# Minibinder substitutions against a Chloroflexota glyoxalase-family protein

The site on this glyoxalase/bleomycin resistance protein/dioxygenase from Chloroflexota is rich in tryptophan, with methionine, proline and histidine nearby on its strands and loops. A helical binder has to cover these broad, mostly nonpolar surfaces while leaving partners for the ring nitrogens and backbone groups that would otherwise bond to water.

Target sequence: MFTKIGTITIGVSDQDKALDFYVHKLGFEKVDDQPMSETERWLEIALPGTQTHIMLGLRGQSGGNATGMTGFVLHTDNIEETCATLKARGVTLTQELTTQPWGKWAQFADLDNNEFGIWAPAW

Starting minibinder, 64 residues: SRKYEEVLEEMYDVGETFADTKMQYLVMKQQIGDSEELDAVFNGMEAEMKKILEVLKKLADENQ

This is the structural model for those sequences.
């Protein structure tokens, strides 16, 4: 049967600016960067030590047209430190860190208004 | 103790499941728009989740 989710796609308006954001603001690594067309390259990033790649595709092309909530929830070992780091790096938190009955929760957006949740246990 | 660790694992799984539910709720609101009725239902779910986690925390403490 299946062994992993290899690649998921996030739509962006400028692949160079998005790459810089995900690498330098969010701590991703570039894992593939190949010519694809006259207007778009095949650009993949990943969190260090993980198997799933994110393909940063141009909106209206390989990145599709979706914006807003991605449905992805990122985990972290220290959510307070992570949120403080994101804010110091100029990342927009669309929901400031809060403690809920079910855990600590925050939300942020990339340069193209793709939004993610951040979760950690509160116990 | 082994039971303490098992309860902590269940608390983690419950919290993680609800975090995923929160994200799906946000995706749904984006797709269909704001709804006071859906918000009230979601808030009720959070309140019930608090009760579950309070019980699990008590069980964990009793087995520490």
């Amino acid at each position: 049967m299946f062994t992993k989710i290899g690649t998921i796609t996030i739509g962006v308006s400028d692949q160079d600016k998005a790459l810089d954001f995900y690498v330098h603001k969010l701590g991703f690594e570039k894992v593939d960067d190949q010519p694809m067309s006259e207007t778009e390259r095949w650009l993949e990033i990943a969190l260090p030590g993980t198997q799933t790649h994110i393909m940063l595709g141009l909106r209206g092309q390989s990145g599709g047209n979706a914006t807003g909530m991605t449905g992805f929830v990122l985990h972290t070992d220290n959510i307070e430190e992570t949120c403080a780091t994101l804010k110091a790096r100029g990342v927009t938190l669309t929901q400031e860190l809060t403690t809920q009955p079910w855990g600590k929760w925050a939300q942020f957006a990339d340069l193209d208004n793709n939004e993610f949740g951040i979760w950690a246990p509160a116990w | 103790s082994r039971k303490y660790e098992e309860v902590l694992e269940e608390m983690y799984d419950v919290g993680e499941t609800f975090a995923d539910t929160k994200m799906q709720y946000l995706v749904m609101k984006q797709q269909i728009g704001d709804s006071e009725e859906l918000d009230a239902v979601f808030n009720g779910m959070e309140a019930e989740m608090k009760k579950i986690l309070e019980v699990l925390k008590k069980l964990a403490d009793e087995n520490q």

In the starting design, binder helix 1 runs from the target's W123, across W119 and W105, to the loop around M69. Helix 2 meets target P101, W102 and W123. Residues numbered above 64 always belong to the target. All structures and binding changes here come from a computational prediction of each variant's interface, and none is measured.

## K50I

K50I, in helix 2, is predicted to boost binding over the starting design. Both side chains rest against target P101, and binder L53 now reaches that proline too. A branched hydrocarbon probably suits the nonpolar ring better than a flexible, charged lysine does. The substitution is carried forward.

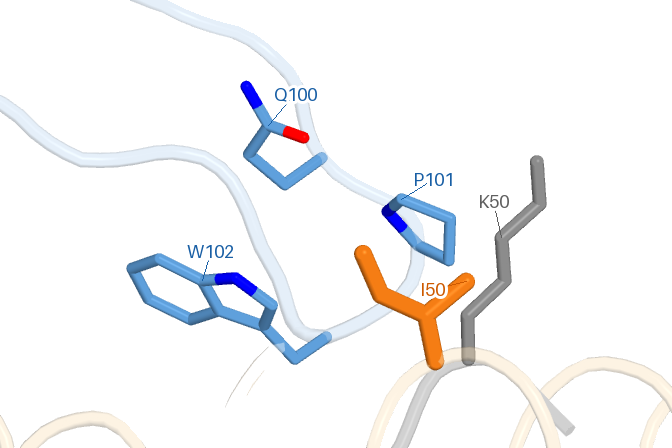
K50I beside target Q100, P101 and W102, with the old side chain in gray, the new one in orange and target residues in blue. These views use one predicted model apiece and draw its polar contacts as dashes; the text counts only contacts that most of the models share.

## F18T/Q30Y

The helix 1 pair F18T/Q30Y comes out far behind the best design so far in the prediction. Binder F18 lies against target W102, while Q30 hydrogen-bonds to the backbone of T67 and M69. The mutant cannot be placed reliably. Threonine may cover too little tryptophan, or tyrosine may fail to replace the amide's bonds, but the two effects cannot be separated.

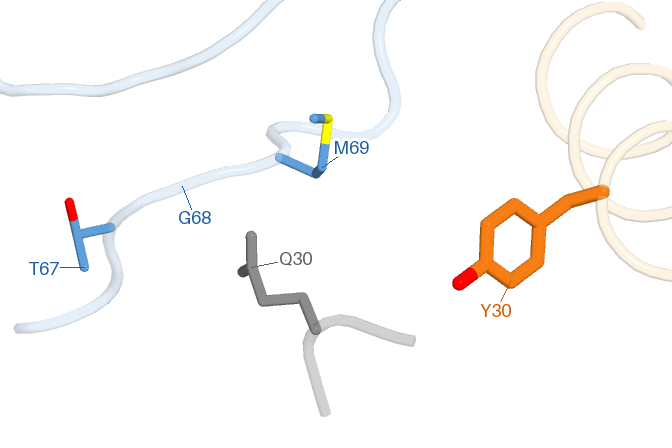
Q30Y laid onto the earlier design's pose, near target T67, G68 and M69.

## A19D

A19D, in helix 1, is expected to hurt badly. The alanine methyl sits against target W105 and W119, and with aspartate no dependable complex emerges. Burying a carboxylate among these rings would likely strip it of water with little compensation.

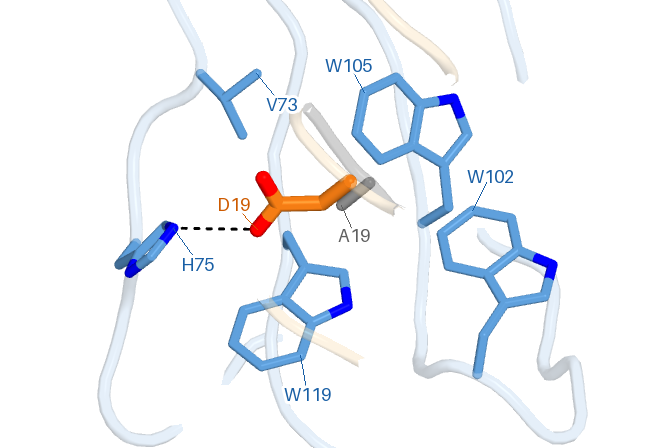
A19D among target V73, H75, W102, W105 and W119.

## V27A

The helix 1 mutant V27A is predicted to diminish binding. Alanine still touches target M69, as valine does, but binder Q30 stops packing against M69 and L53 loses P101. Valine's extra methyl groups may help seat this end of the helix on the loop.

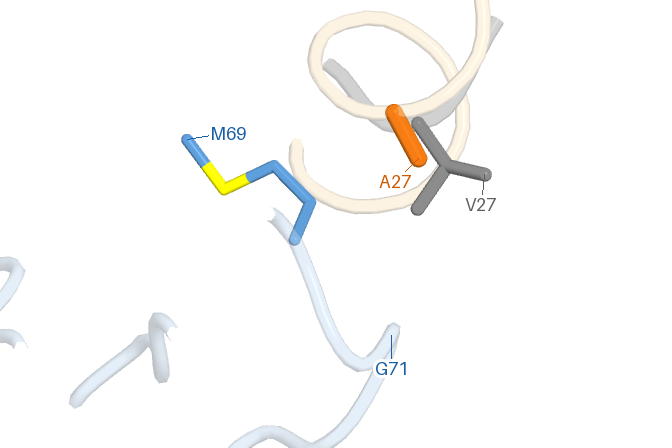
V27A next to target M69 and G71.

## D20P/K22I

Together, D20P/K22I in helix 1 fall far behind in the prediction. Binder D20 only grazes target V73, whereas K22 lies along W102 and W105. The mutant's placement is uncertain. Proline could distort the helix, and isoleucine lacks lysine's reach and its charge, which aromatic faces can attract. Either could be responsible.

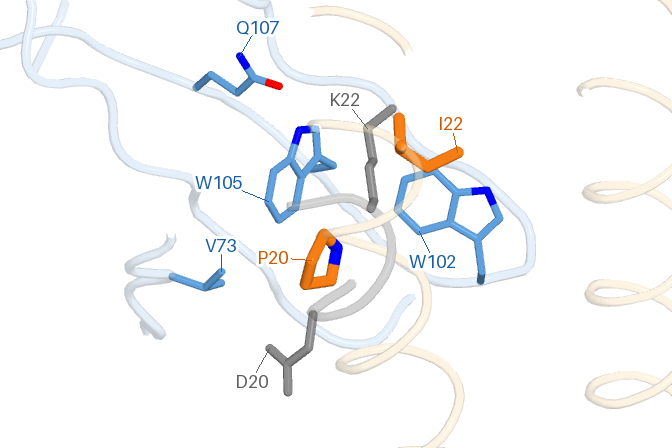
D20P/K22I with target V73, W102, W105 and Q107.

## M11D

M11D, early in helix 1, is predicted to diminish binding sharply. Methionine leans on target W123, and the mutant has no trustworthy binding geometry. A short, charged side chain is presumably a poor replacement for a pliable nonpolar one against an indole ring.

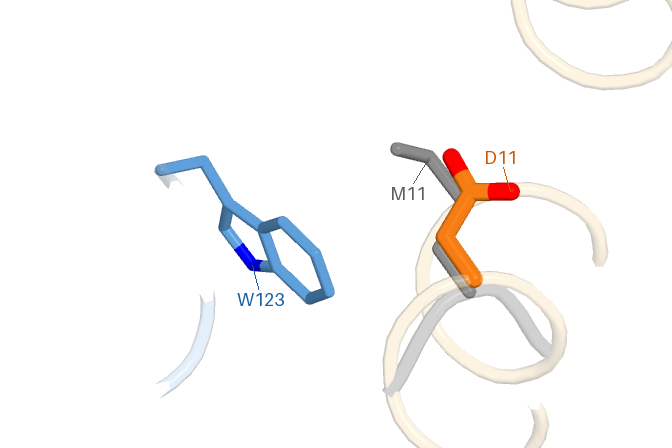
M11D beside target W123.

## L26F

L26F, also in helix 1, is expected to hurt greatly. Leucine contacts target M69, but the phenylalanine mutant finds no convincing position on the target. Since both residues are hydrophobic, the likely difficulty is the size and shape of the rigid ring.

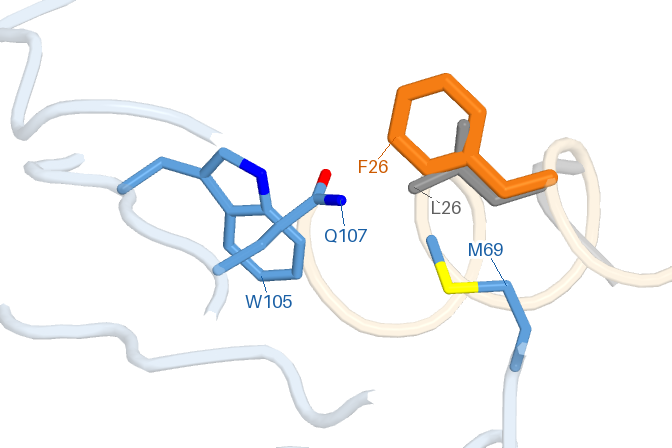
L26F near target M69, W105 and Q107.

## G15P/L53V

With one substitution in each helix, G15P/L53V comes out far behind in the prediction. Binder G15 skims target W102, W119 and W123, and L53 contacts P101, W102 and W123. The new contacts cannot be read with confidence. Proline may disrupt helix 1 and valine may fall short of the rings, though this pair isolates neither effect.

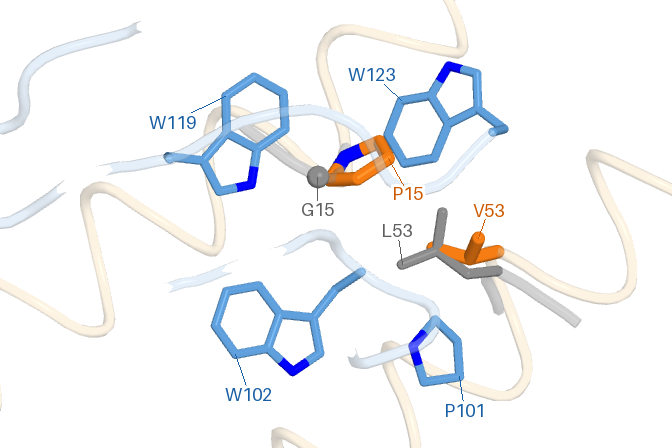
G15P/L53V with target P101, W102, W119 and W123.

## V27Y

V27Y in helix 1 is predicted to diminish binding by a wide margin. Valine sits against target M69, while tyrosine leaves the complex poorly defined. Given that alanine also loses ground, the loop seems to prefer a medium-sized side chain here.

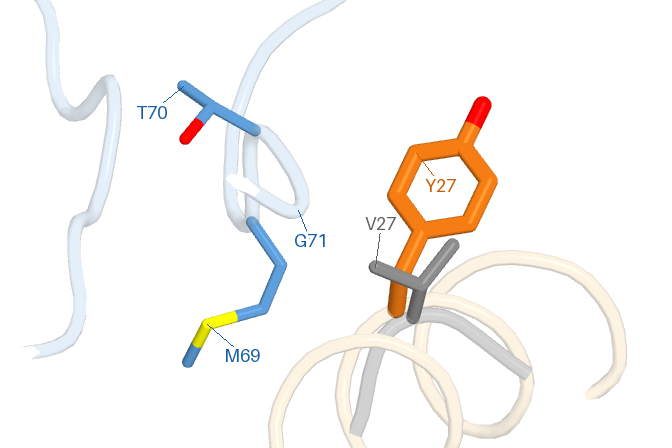
V27Y beside target M69, T70 and G71.

## M11W/V27N

M11W/V27N, at opposite ends of the helix 1 contact surface, is expected to hurt severely. Binder M11 covers target W123 and V27 meets M69, and no reliable arrangement is found once both change. Tryptophan could be too bulky and asparagine too polar, but their shares of the loss are unknown.

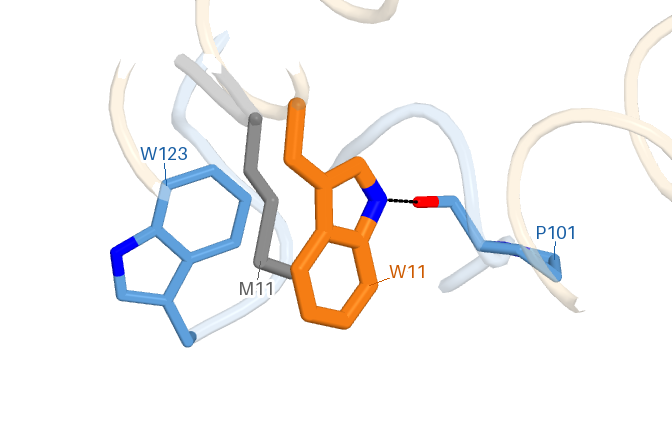
M11W near target P101 and W123.

## I50M

I50M, in helix 2, comes out behind in the prediction. Methionine keeps the contact with target P101, while binder L53 loses its own. Isoleucine thus outranks both lysine and methionine, suggesting that a compact, branched shape matters beyond simply removing a charge. I50 stays.

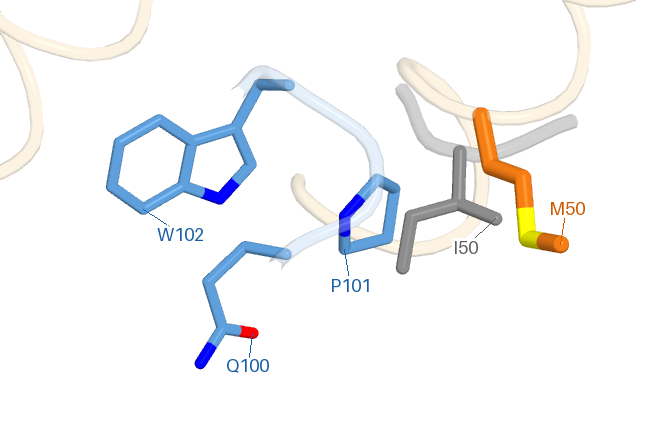
I50M with target Q100, P101 and W102.

## E46I

The helix 2 substitution E46I is expected to hurt. Glutamate both packs against target W102 and hydrogen-bonds to it. Isoleucine merely brushes the ring, and binder L53 slips off P101. The loss plausibly reflects removing an acceptor for the indole NH, which a hydrocarbon cannot replace.

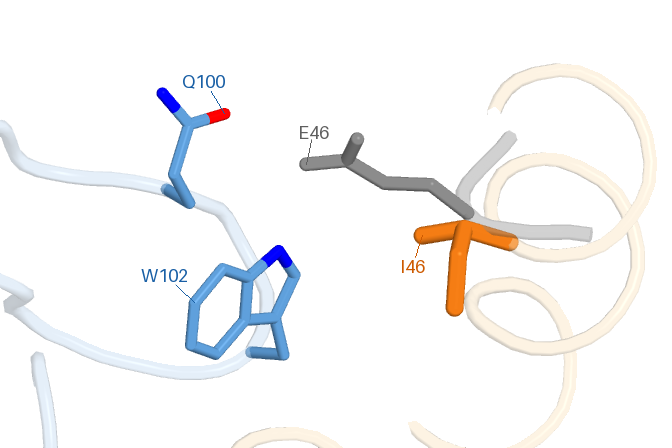
E46I next to target Q100 and W102.

## G15Y

G15Y in helix 1 lands far behind in the prediction. Glycine lightly touches target W102, W119 and W123, and the mutant has no credible docked position. The absence of a side chain probably lets the helix approach these rings, leaving too little room for tyrosine. The best design so far still carries only K50I.

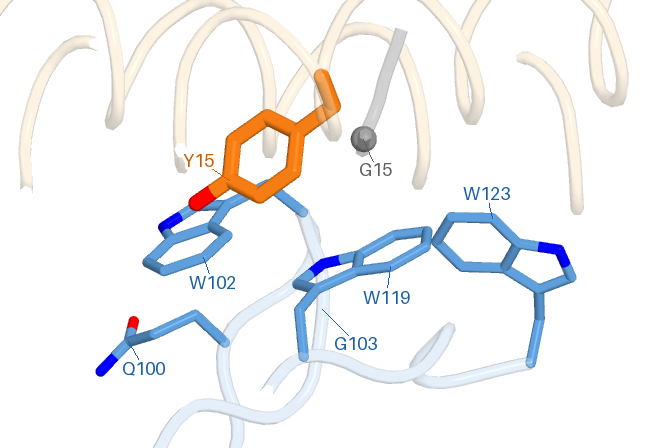
G15Y laid onto the earlier design's pose, among target residues including W102, W119 and W123.

## F42Y

F42Y, in helix 2, is expected to help. Phenylalanine makes no consistent target contact, whereas tyrosine just reaches W102. Its hydroxyl may suit the partly wet rim of the interface, although so faint a contact explains little. Binder L53 loses P101 here too, so that contact is apparently dispensable. F42Y joins K50I in the best design so far.

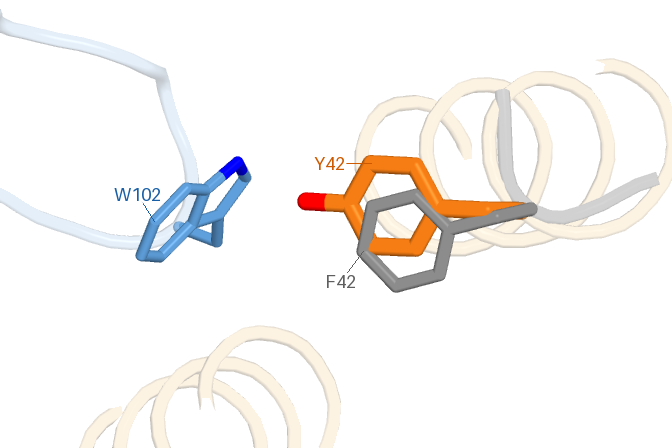
F42Y beside target W102.

## A19W

A19W in helix 1 is predicted to diminish binding drastically. Alanine fits against target W105 and W119, but the tryptophan mutant cannot be positioned with any certainty. Even in aromatic surroundings, an indole probably needs much more space than the methyl occupies.

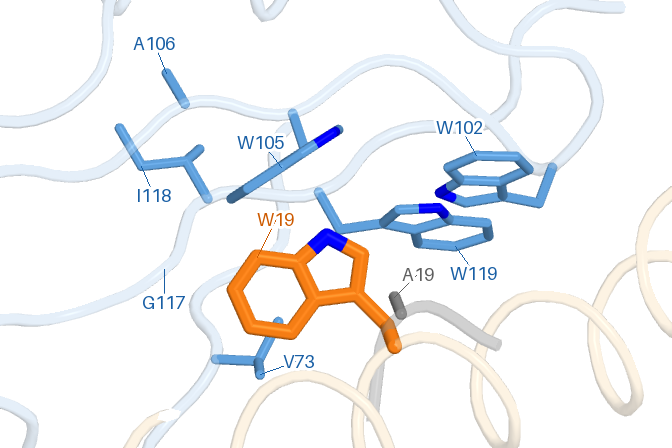
A19W among target residues including V73, W102, W105 and W119.

## E16S/M49T

E16S/M49T, spanning both helices, comes out ahead in the prediction. Binder E16 contacts target H75 and W119, and serine retains only W119. M49, which meets W102 in the starting design, has no persistent target contact in the best design so far, while threonine grazes that ring. Smaller polar residues may ease the fit, but the contacts offer no clear explanation and neither substitution can be credited alone. Both are kept.

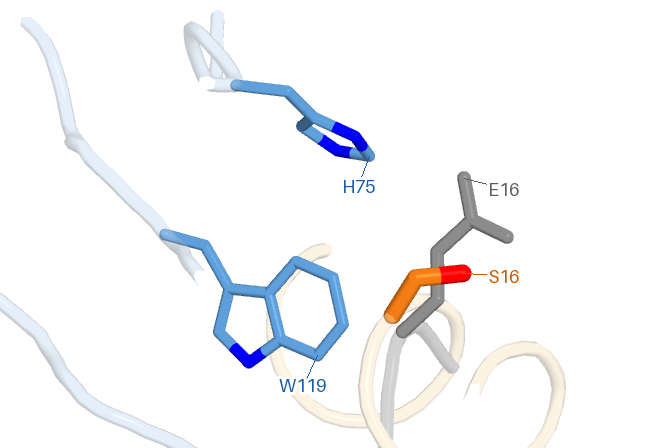
E16S with target H75 and W119.

## A19G

A19G in helix 1 is expected to hurt. Alanine's packing against target W105 and W119 gives way to glancing contacts with those rings, V73 and W102. The binder's G15 backbone gains a hydrogen bond to W119, which apparently does not offset the lost methyl and a more flexible helix. Alanine remains, ahead of glycine, aspartate and tryptophan.

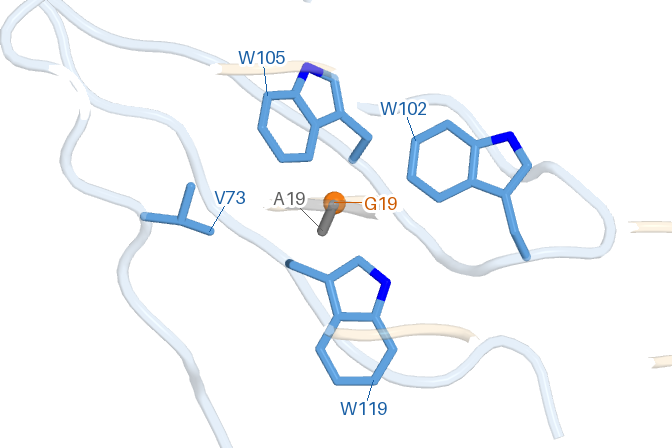
A19G among target V73, W102, W105 and W119.

## I52T

I52T, in helix 2, is predicted to boost binding. Neither residue makes a sustained contact with the target, so the contacts do not explain the gain. An indirect effect on how the helices sit together is possible. The substitution is kept.

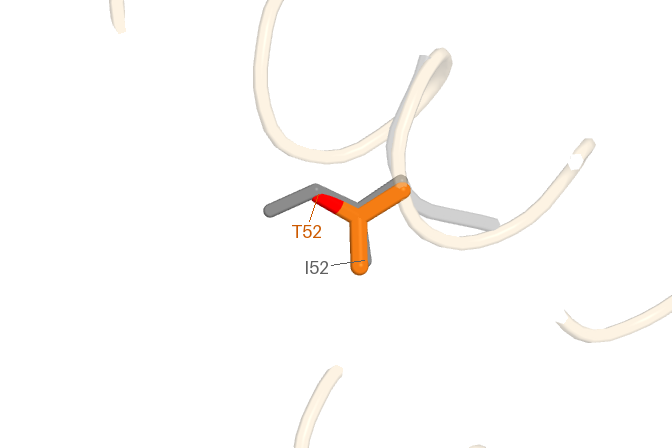
I52T, with no target residue close enough to be drawn.

## E16S/F42Y/M49T/K50I/I52T

The best design overall combines these five substitutions. It comes out far ahead of the starting design in the prediction, with a confidently modelled interface.

Final sequence: SRKYEEVLEEMYDVGSTFADTKMQYLVMKQQIGDSEELDAVYNGMEAETIKTLEVLKKLADENQ

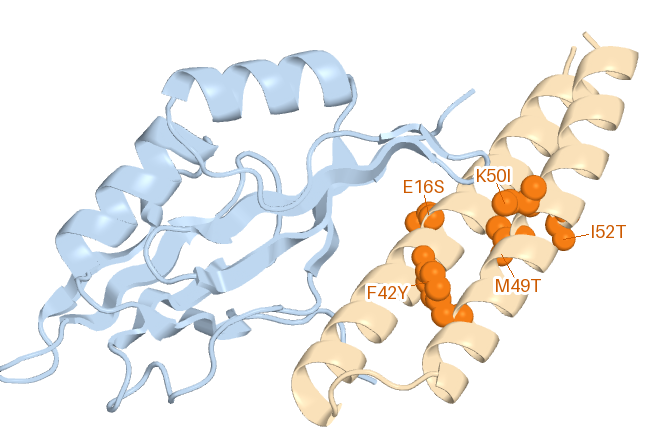
The whole final complex, with the target in pale blue, the binder in pale orange and side chains that differ from the start as orange spheres.

## What the target wants from a binder

The predictions favor a helix that brings small residues up to the target's tryptophans, with glycine at binder position 15 and alanine at 19. Longer side chains surround them: M11 on target W123, F18 on W102, K22 on W102 and W105, and L53 on W102 and W123. Of these four, only M11 is tested alone. Binder M23 spans target M69, G71, V73, W105 and F116, though it is never varied.

Moderately sized aliphatic residues are favored against the loops, with L26 and V27 on target M69 and I50 on P101. Hydrogen bonds complete the interface, from binder E46 to W102, Y12 to H75, and Q30 to the T67 and M69 backbone, with the most direct support for E46. At or beyond the rim, the predictions prefer Y42, T52 and the S16/T49 pair, for less evident reasons.

The predictions argue against aspartate at binder positions 11 and 19, aromatic bulk at 15, 19, 26 and 27, trimming A19 or V27, and a nonpolar replacement for E46. Proline in helix 1 is also suspect, although it appears only in double mutants.